The target is a nucleotidyltransferase domain-containing protein from Paenibacillus.

Target sequence: MQNIFEVAHTLVNHVRANFPEDIALIAYYGSYAQGTAAKRSDLDFFFIPATSDGYRASLQFVLEDISFDFWPISWERAERMAAFEEPQTTIIANCEILYVRSDEDCARFLKLRETTLQMSR

Starting nanobody, numbered sequentially along the chain: EVKLVESGGGLVQPGGSLRLSCAASGSLSSLVLVGWYRQTPGKQRDLVADIVGETNIKYGDSVKGRFTISRDNTKNTVYLQMNSLKPEDTAVYYCYGLSEEGNHYWGQGTQVTVSS

The predicted pose of the binder on its target:
Amino acid sequence: MQNIFEVAHTLVNHVRANFPEDIALIAYYGSYAQGTAAKRSDLDFFFIPATSDGYRASLQFVLEDISFDFWPISWERAERMAAFEEPQTTIIANCEILYVRSDEDCARFLKLRETTLQMSR
Amino acid sequence: EVKLVESGGGLVQPGGSLRLSCAASGSLSSLVLVGWYRQTPGKQRDLVADIVGETNIKYGDSVKGRFTISRDNTKNTVYLQMNSLKPEDTAVYYCYGLSEEGNHYWGQGTQVTVSS
Repeated sequence: MQNIFEVAHTLVNHVRANFPEDIALIAYYGSYAQGTAAKRSDLDFFFIPATSDGYRASLQFVLEDISFDFWPISWERAERMAAFEEPQTTIIANCEILYVRSDEDCARFLKLRETTLQMSR
Repeated sequence: EVKLVESGGGLVQPGGSLRLSCAASGSLSSLVLVGWYRQTPGKQRDLVADIVGETNIKYGDSVKGRFTISRDNTKNTVYLQMNSLKPEDTAVYYCYGLSEEGNHYWGQGTQVTVSS
């Protein structure tokens, strides 16, 4: 069984090596982030591109019958999600952050998380 | 949901030209990245060209200067103009799209054969 943290470290290393300025943030969500994962639960990661080149970092694969998805959420879309203007608003509140490019990117995301938590009340 | 359908493949002599088209069902403008890949039997799919947004274009090294990718959102179509074709360009060519929601779309492929 592939360990989610081994996959996460590999993914972060891949981004650092190939997209060092292009990805603002990486996080995972779903059952693993909530502590409810089963052995065959899917692994869902998202990233926030910092540049248009960052969209080329998207990956989708299956390993040992577990689906892995690494997909983009733009800053603009994350803002709409935090404001409950799009579906999947719980991703912002409930994700676990794995990587940030800078303190500024981290602070920007945490502000969106605070907005989401206030709106969900 | 988007479906991608390629056309324009065929048999052409070395030095010739072909234009591939990829028609999108649904809105092409919903795709943040569109592109073309190619595959020969027994090998991985290789990037031929892609566009991120409207203007950020990347080409594979072996096709730079000979191929041109474009997108026309009003016609819901992605094009690949292939000039100065070589036998090594022989492959199945696939249209690819990535939506803002993170969905990946692949066409069924169109065969291009460059042979004398």

All structures and effects on binding here are computed predictions, untested by experiment.

The first mutant, D50G with V52I in CDR2, ranks far worse than the starting design, which remains the incumbent. Binder D50 originally forms a salt bridge with target R56, while V52 rests against target S52, Y55 and R56. The mutant cannot be placed reliably on the target. Losing the charge pair is a plausible cause, but the edits are not separated.

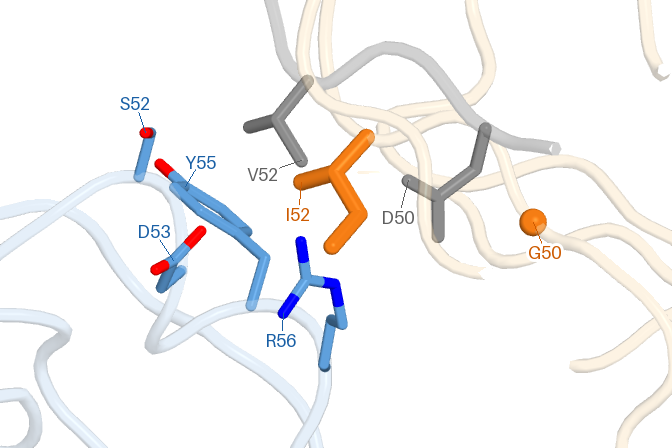
V52I and D50G beside target S52, Y55 and R56, with old side chains gray, new ones orange and target residues blue. In every panel, a dashed line is a polar contact in that particular model; the description keeps to bonds found in a majority of the models.

With E100K, E101D and H104R in CDR3, computed binding goes up. Where H104 simply lies against target Q60, arginine adds a salt bridge to D69 and hydrogen bonds to S58 and the backbone of L59 and F70. D101 pairs with target R80 and takes over the backbone hydrogen bond to R77 from position 100, which now bonds to Y55. All three edits are carried forward and share the credit.

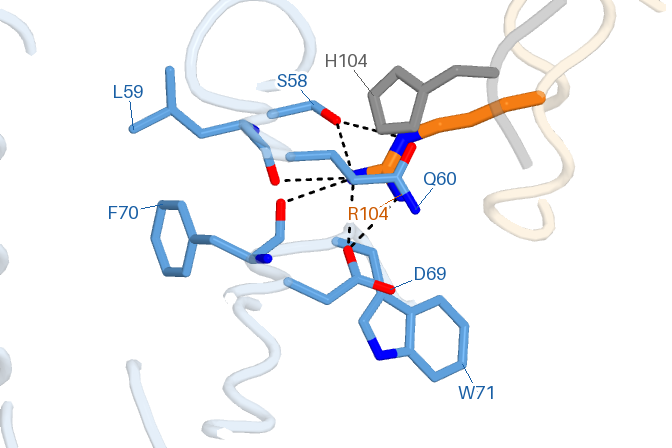
H104R among target S58, L59, Q60, D69 and F70.

Combining L33Y in CDR1 with D101S is strongly disfavored by the calculation. In the incumbent, L33 touches target R56, and D101 engages target R77 and R80. Serine gives up the negative charge beside those arginines, but the mutant's placement is too uncertain to show what either new residue does.

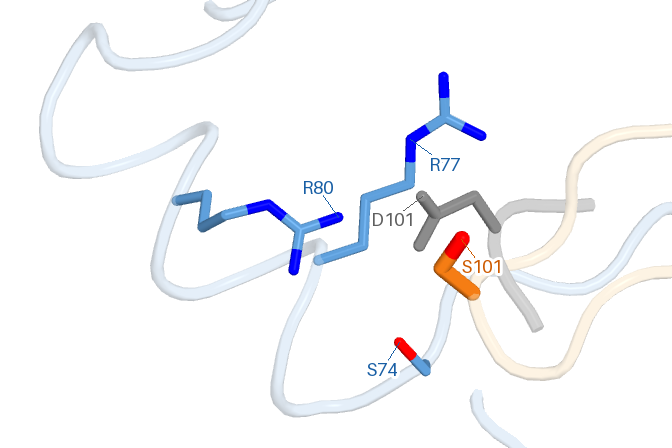
D101S near target S74, R77 and R80.

The mutant carrying L33Y, I51L and V52A ranks worse. Tyrosine preserves the contact of position 33 with target R56, and position 51 only grazes that arginine either way. Alanine still meets target S52 but no longer reaches R56, so thinner packing against this helix may contribute.

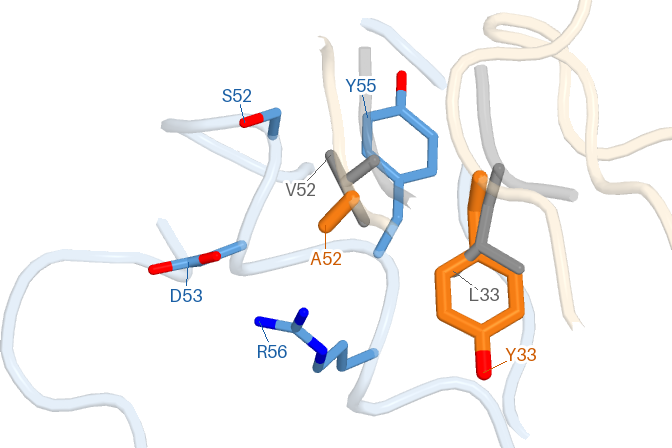
V52A and L33Y beside target S52, Y55 and R56.

S99Y sends computed binding sharply down. The serine only brushes target Y55, and the tyrosine finds no lasting partner, while binder R104 loses its hydrogen bond to the backbone of target F70. The ring may disturb CDR3, though the contacts do not explain so large a drop.

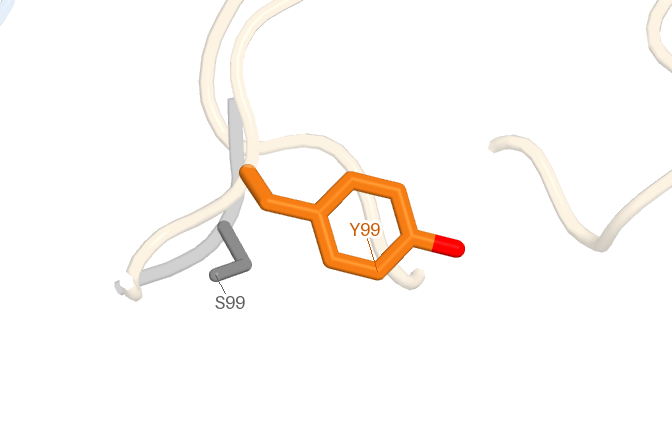
S99Y on the binder, with no target residue close enough to draw.

R104S ranks far worse. The salt bridge to target D69 disappears along with the hydrogen bonds to S58, L59 and F70, leaving a faint touch on Q60. This single edit isolates the importance of R104, and suggests that the target's strands call for both reach and positive charge.

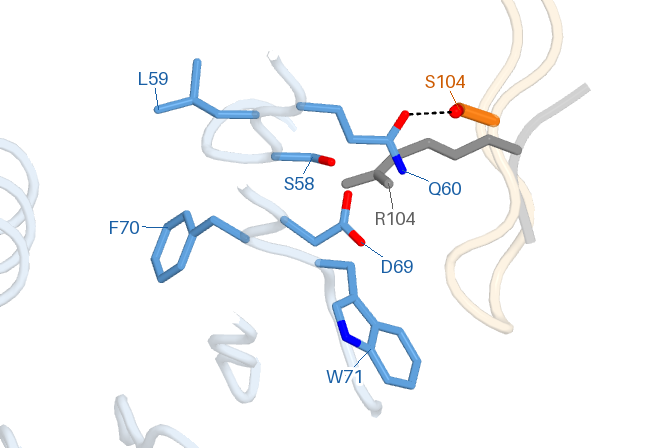
R104S with target S58, Q60, D69 and their neighbors.

The calculation strongly disfavors the mutant with I51V, I57G and G102T. Both isoleucines lie at the fringe of target R56, and G102 skims target W71 and P72. No dependable complex emerges. Adding or removing glycine changes backbone flexibility, so altered loop shape is one possible explanation.

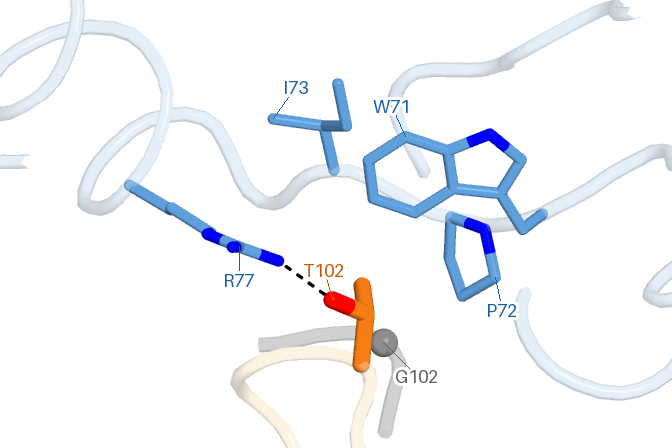
G102T near target W71, P72, I73 and R77.

L98I ranks better and joins the incumbent. This CDR3 residue keeps its contact with target Y55 and gives up P72. Elsewhere, binder L33 gains contact with target Y55, framework Q44 bonds to the backbone of target V62, and R104 settles against target W71 while releasing the backbone of L59 and F70. Branching closer to the backbone seems to adjust how the whole nanobody sits.

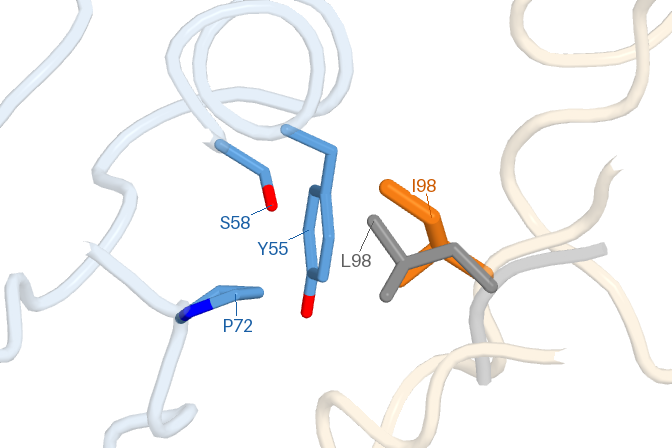
L98I beside target Y55, S58 and P72.

Together, N56Q, K100W and D101R bring computed binding far down. In the incumbent, N56 hydrogen-bonds to target D53 and R56, K100 makes a backbone hydrogen bond with target Y55, and D101 pairs with target R80. An arginine at 101 could be repelled by target R77 and R80, but without a trustworthy model of the complex, no edit can be singled out.

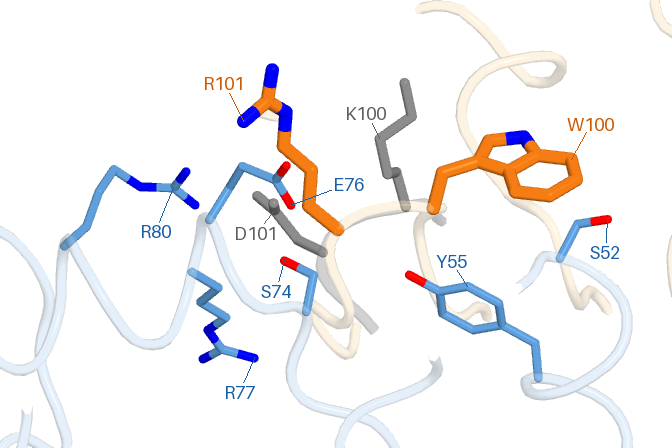
D101R and K100W with target Y55, E76, R77 and R80.

E54D leaves the ranking essentially unchanged and is not kept. Neither acid makes a persistent contact with the target, which fits the indifference to shortening this CDR2 side chain.

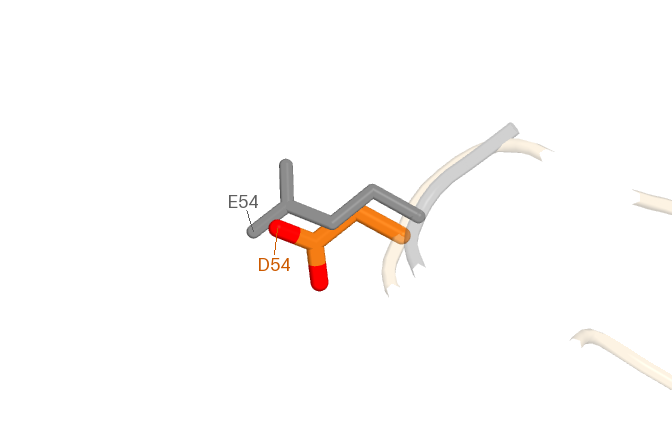
E54D on the binder, with no target residue within drawing distance.

The mutant with L31F, I98L and D101Y ranks far worse. Position 31 has no stable target contact before or after. Tyrosine at 101 stays against target R77 but loses the salt bridge to R80. The contacts that binder L33 and Q44 gained with I98 vanish, as does the bond from K100 to target Y55. Reversing the favorable L98I probably explains part of the cost. R104 regains its bonds to the target backbone, a reminder that individual hydrogen bonds can appear even as a design declines.

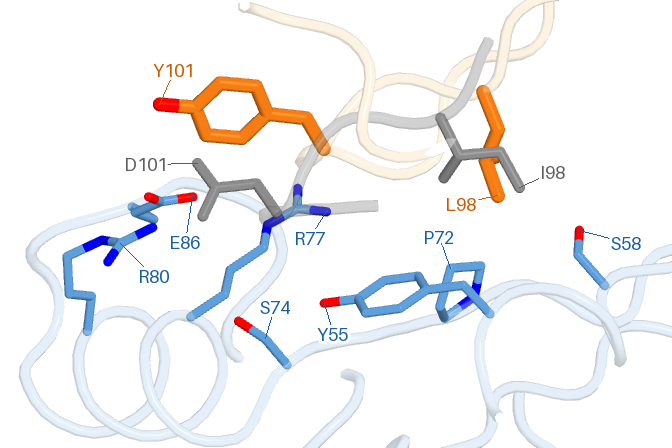
D101Y and I98L among target Y55, P72, R77 and R80.

With L33R and Y96F, computed binding stays about level, and the incumbent stands. Arginine retains the leucine's contacts with target Y55 and R56 and adds a hydrogen bond to the Y55 backbone. Phenylalanine loses the tyrosine's marginal contact with target S58. The edits may each be neutral, or their effects may cancel.

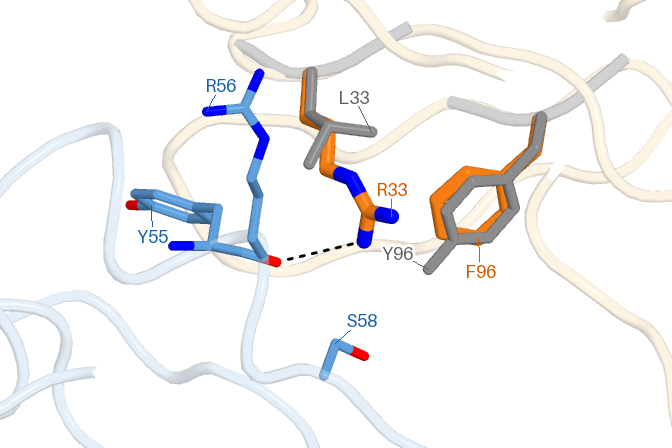
L33R and Y96F near target Y55, R56 and S58.

D50T is heavily disfavored by the calculation. Aspartate lies against target R56 and forms a salt bridge with it, whereas threonine offers only a hydrogen bond. A neutral polar group appears to be a poor substitute for the negative charge, consistent with the earlier mutant containing D50G.

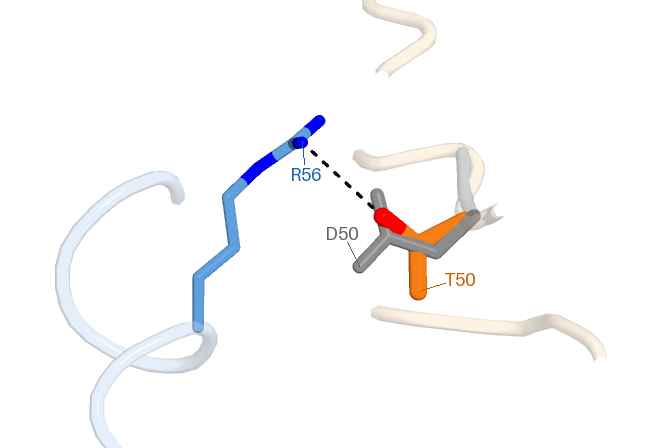
D50T next to target R56.

Computed binding falls steeply with V32P, D50M and R104M. The incumbent's V32 sits against target S52 and Y55, and proline could distort CDR1 there. The methionines remove the charges that pair with target R56 and D69. How this mutant would dock is unclear, but the result agrees with the single edits at 50 and 104.

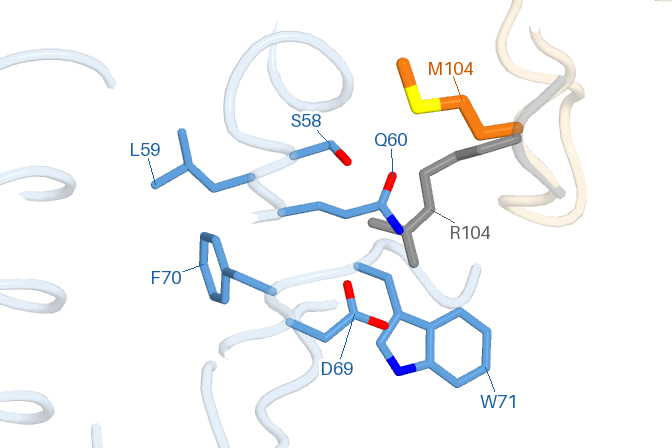
R104M laid onto the incumbent's pose, near target S58, Q60, D69 and W71.

D101Y on its own ranks worse. The ring lies against target E76, R77 and R80, but cannot form the aspartate's salt bridge with R80. A small acid seems to suit these arginines better, even with the like charge of target E86 nearby. The drop is milder than when L31F and I98L accompany this edit.

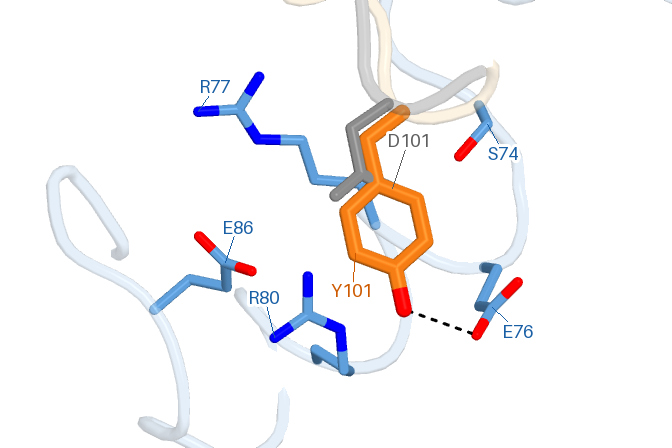
D101Y among target E76, R77, R80 and E86.

The mutant pairing V32I with S99R is favored by the calculation and becomes the incumbent. Isoleucine meets target S52 and Y55 just as valine does, and arginine, like serine, only brushes Y55. Binder D101 loses its salt bridge to target R80, so that pair is dispensable here. The larger isoleucine may fill space better, but the contacts neither explain the gain nor assign it to one edit.

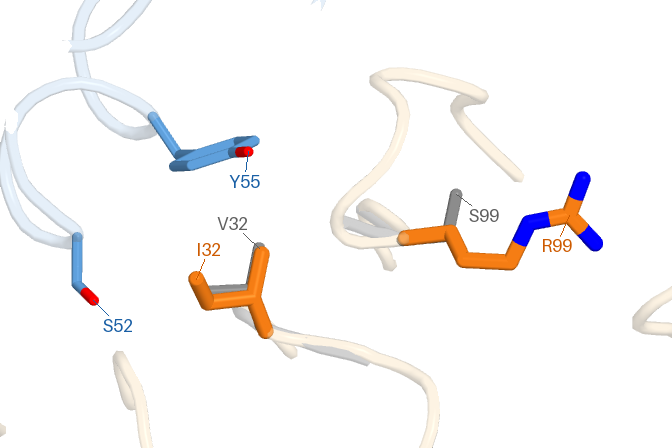
V32I and S99R beside target S52 and Y55.

This design is the best overall and ranks far better than the start, carrying V32I, L98I, S99R, E100K, E101D and H104R. Its interface is predicted with confidence.

Final sequence: EVKLVESGGGLVQPGGSLRLSCAASGSLSSLILVGWYRQTPGKQRDLVADIVGETNIKYGDSVKGRFTISRDNTKNTVYLQMNSLKPEDTAVYYCYGIRKDGNRYWGQGTQVTVSS

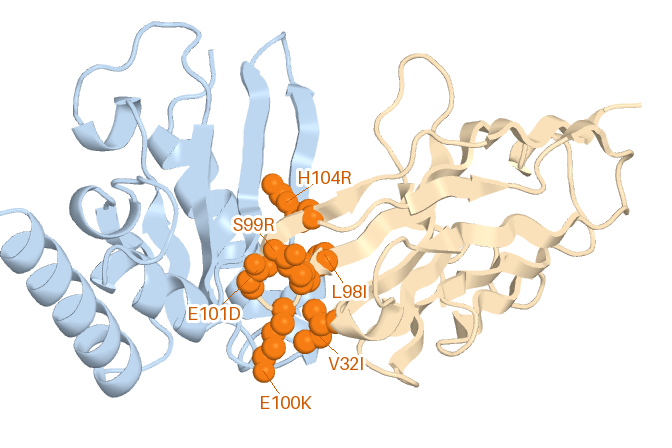
The whole final complex, with the target pale blue, the binder pale orange and side chains that differ from the start as orange spheres.

The predictions favor a binder with an acid at position 50 to meet target R56, and an arginine at 104 to reach target D69, S58, Q60 and W71. Single edits support both. Around target S52, Y55 and R56, they favor aliphatic side chains at binder 32, 33, 52 and 98, with isoleucine preferred over leucine at 98, although arginine at 33 is tolerated alongside Y96F. Beside target R77, aspartate is the preferred residue among those tried at 101.

Hydrogen bonds complete the modeled interface, though their individual worth is untested. From binder to target, they link N56 to D53 and R56, Y96 to S58, K100 to Y55, D101 to S74, N103 to R77, and the framework residues Q44 and W106 to V62 and Q60, respectively.

The calculations argue against neutralizing binder 50 or 104 and against tyrosine at 99 or 101. More tentatively, because those edits come in groups, they discourage shrinking V52, putting positive charge at 101, and adding or removing glycine at 57 and 102.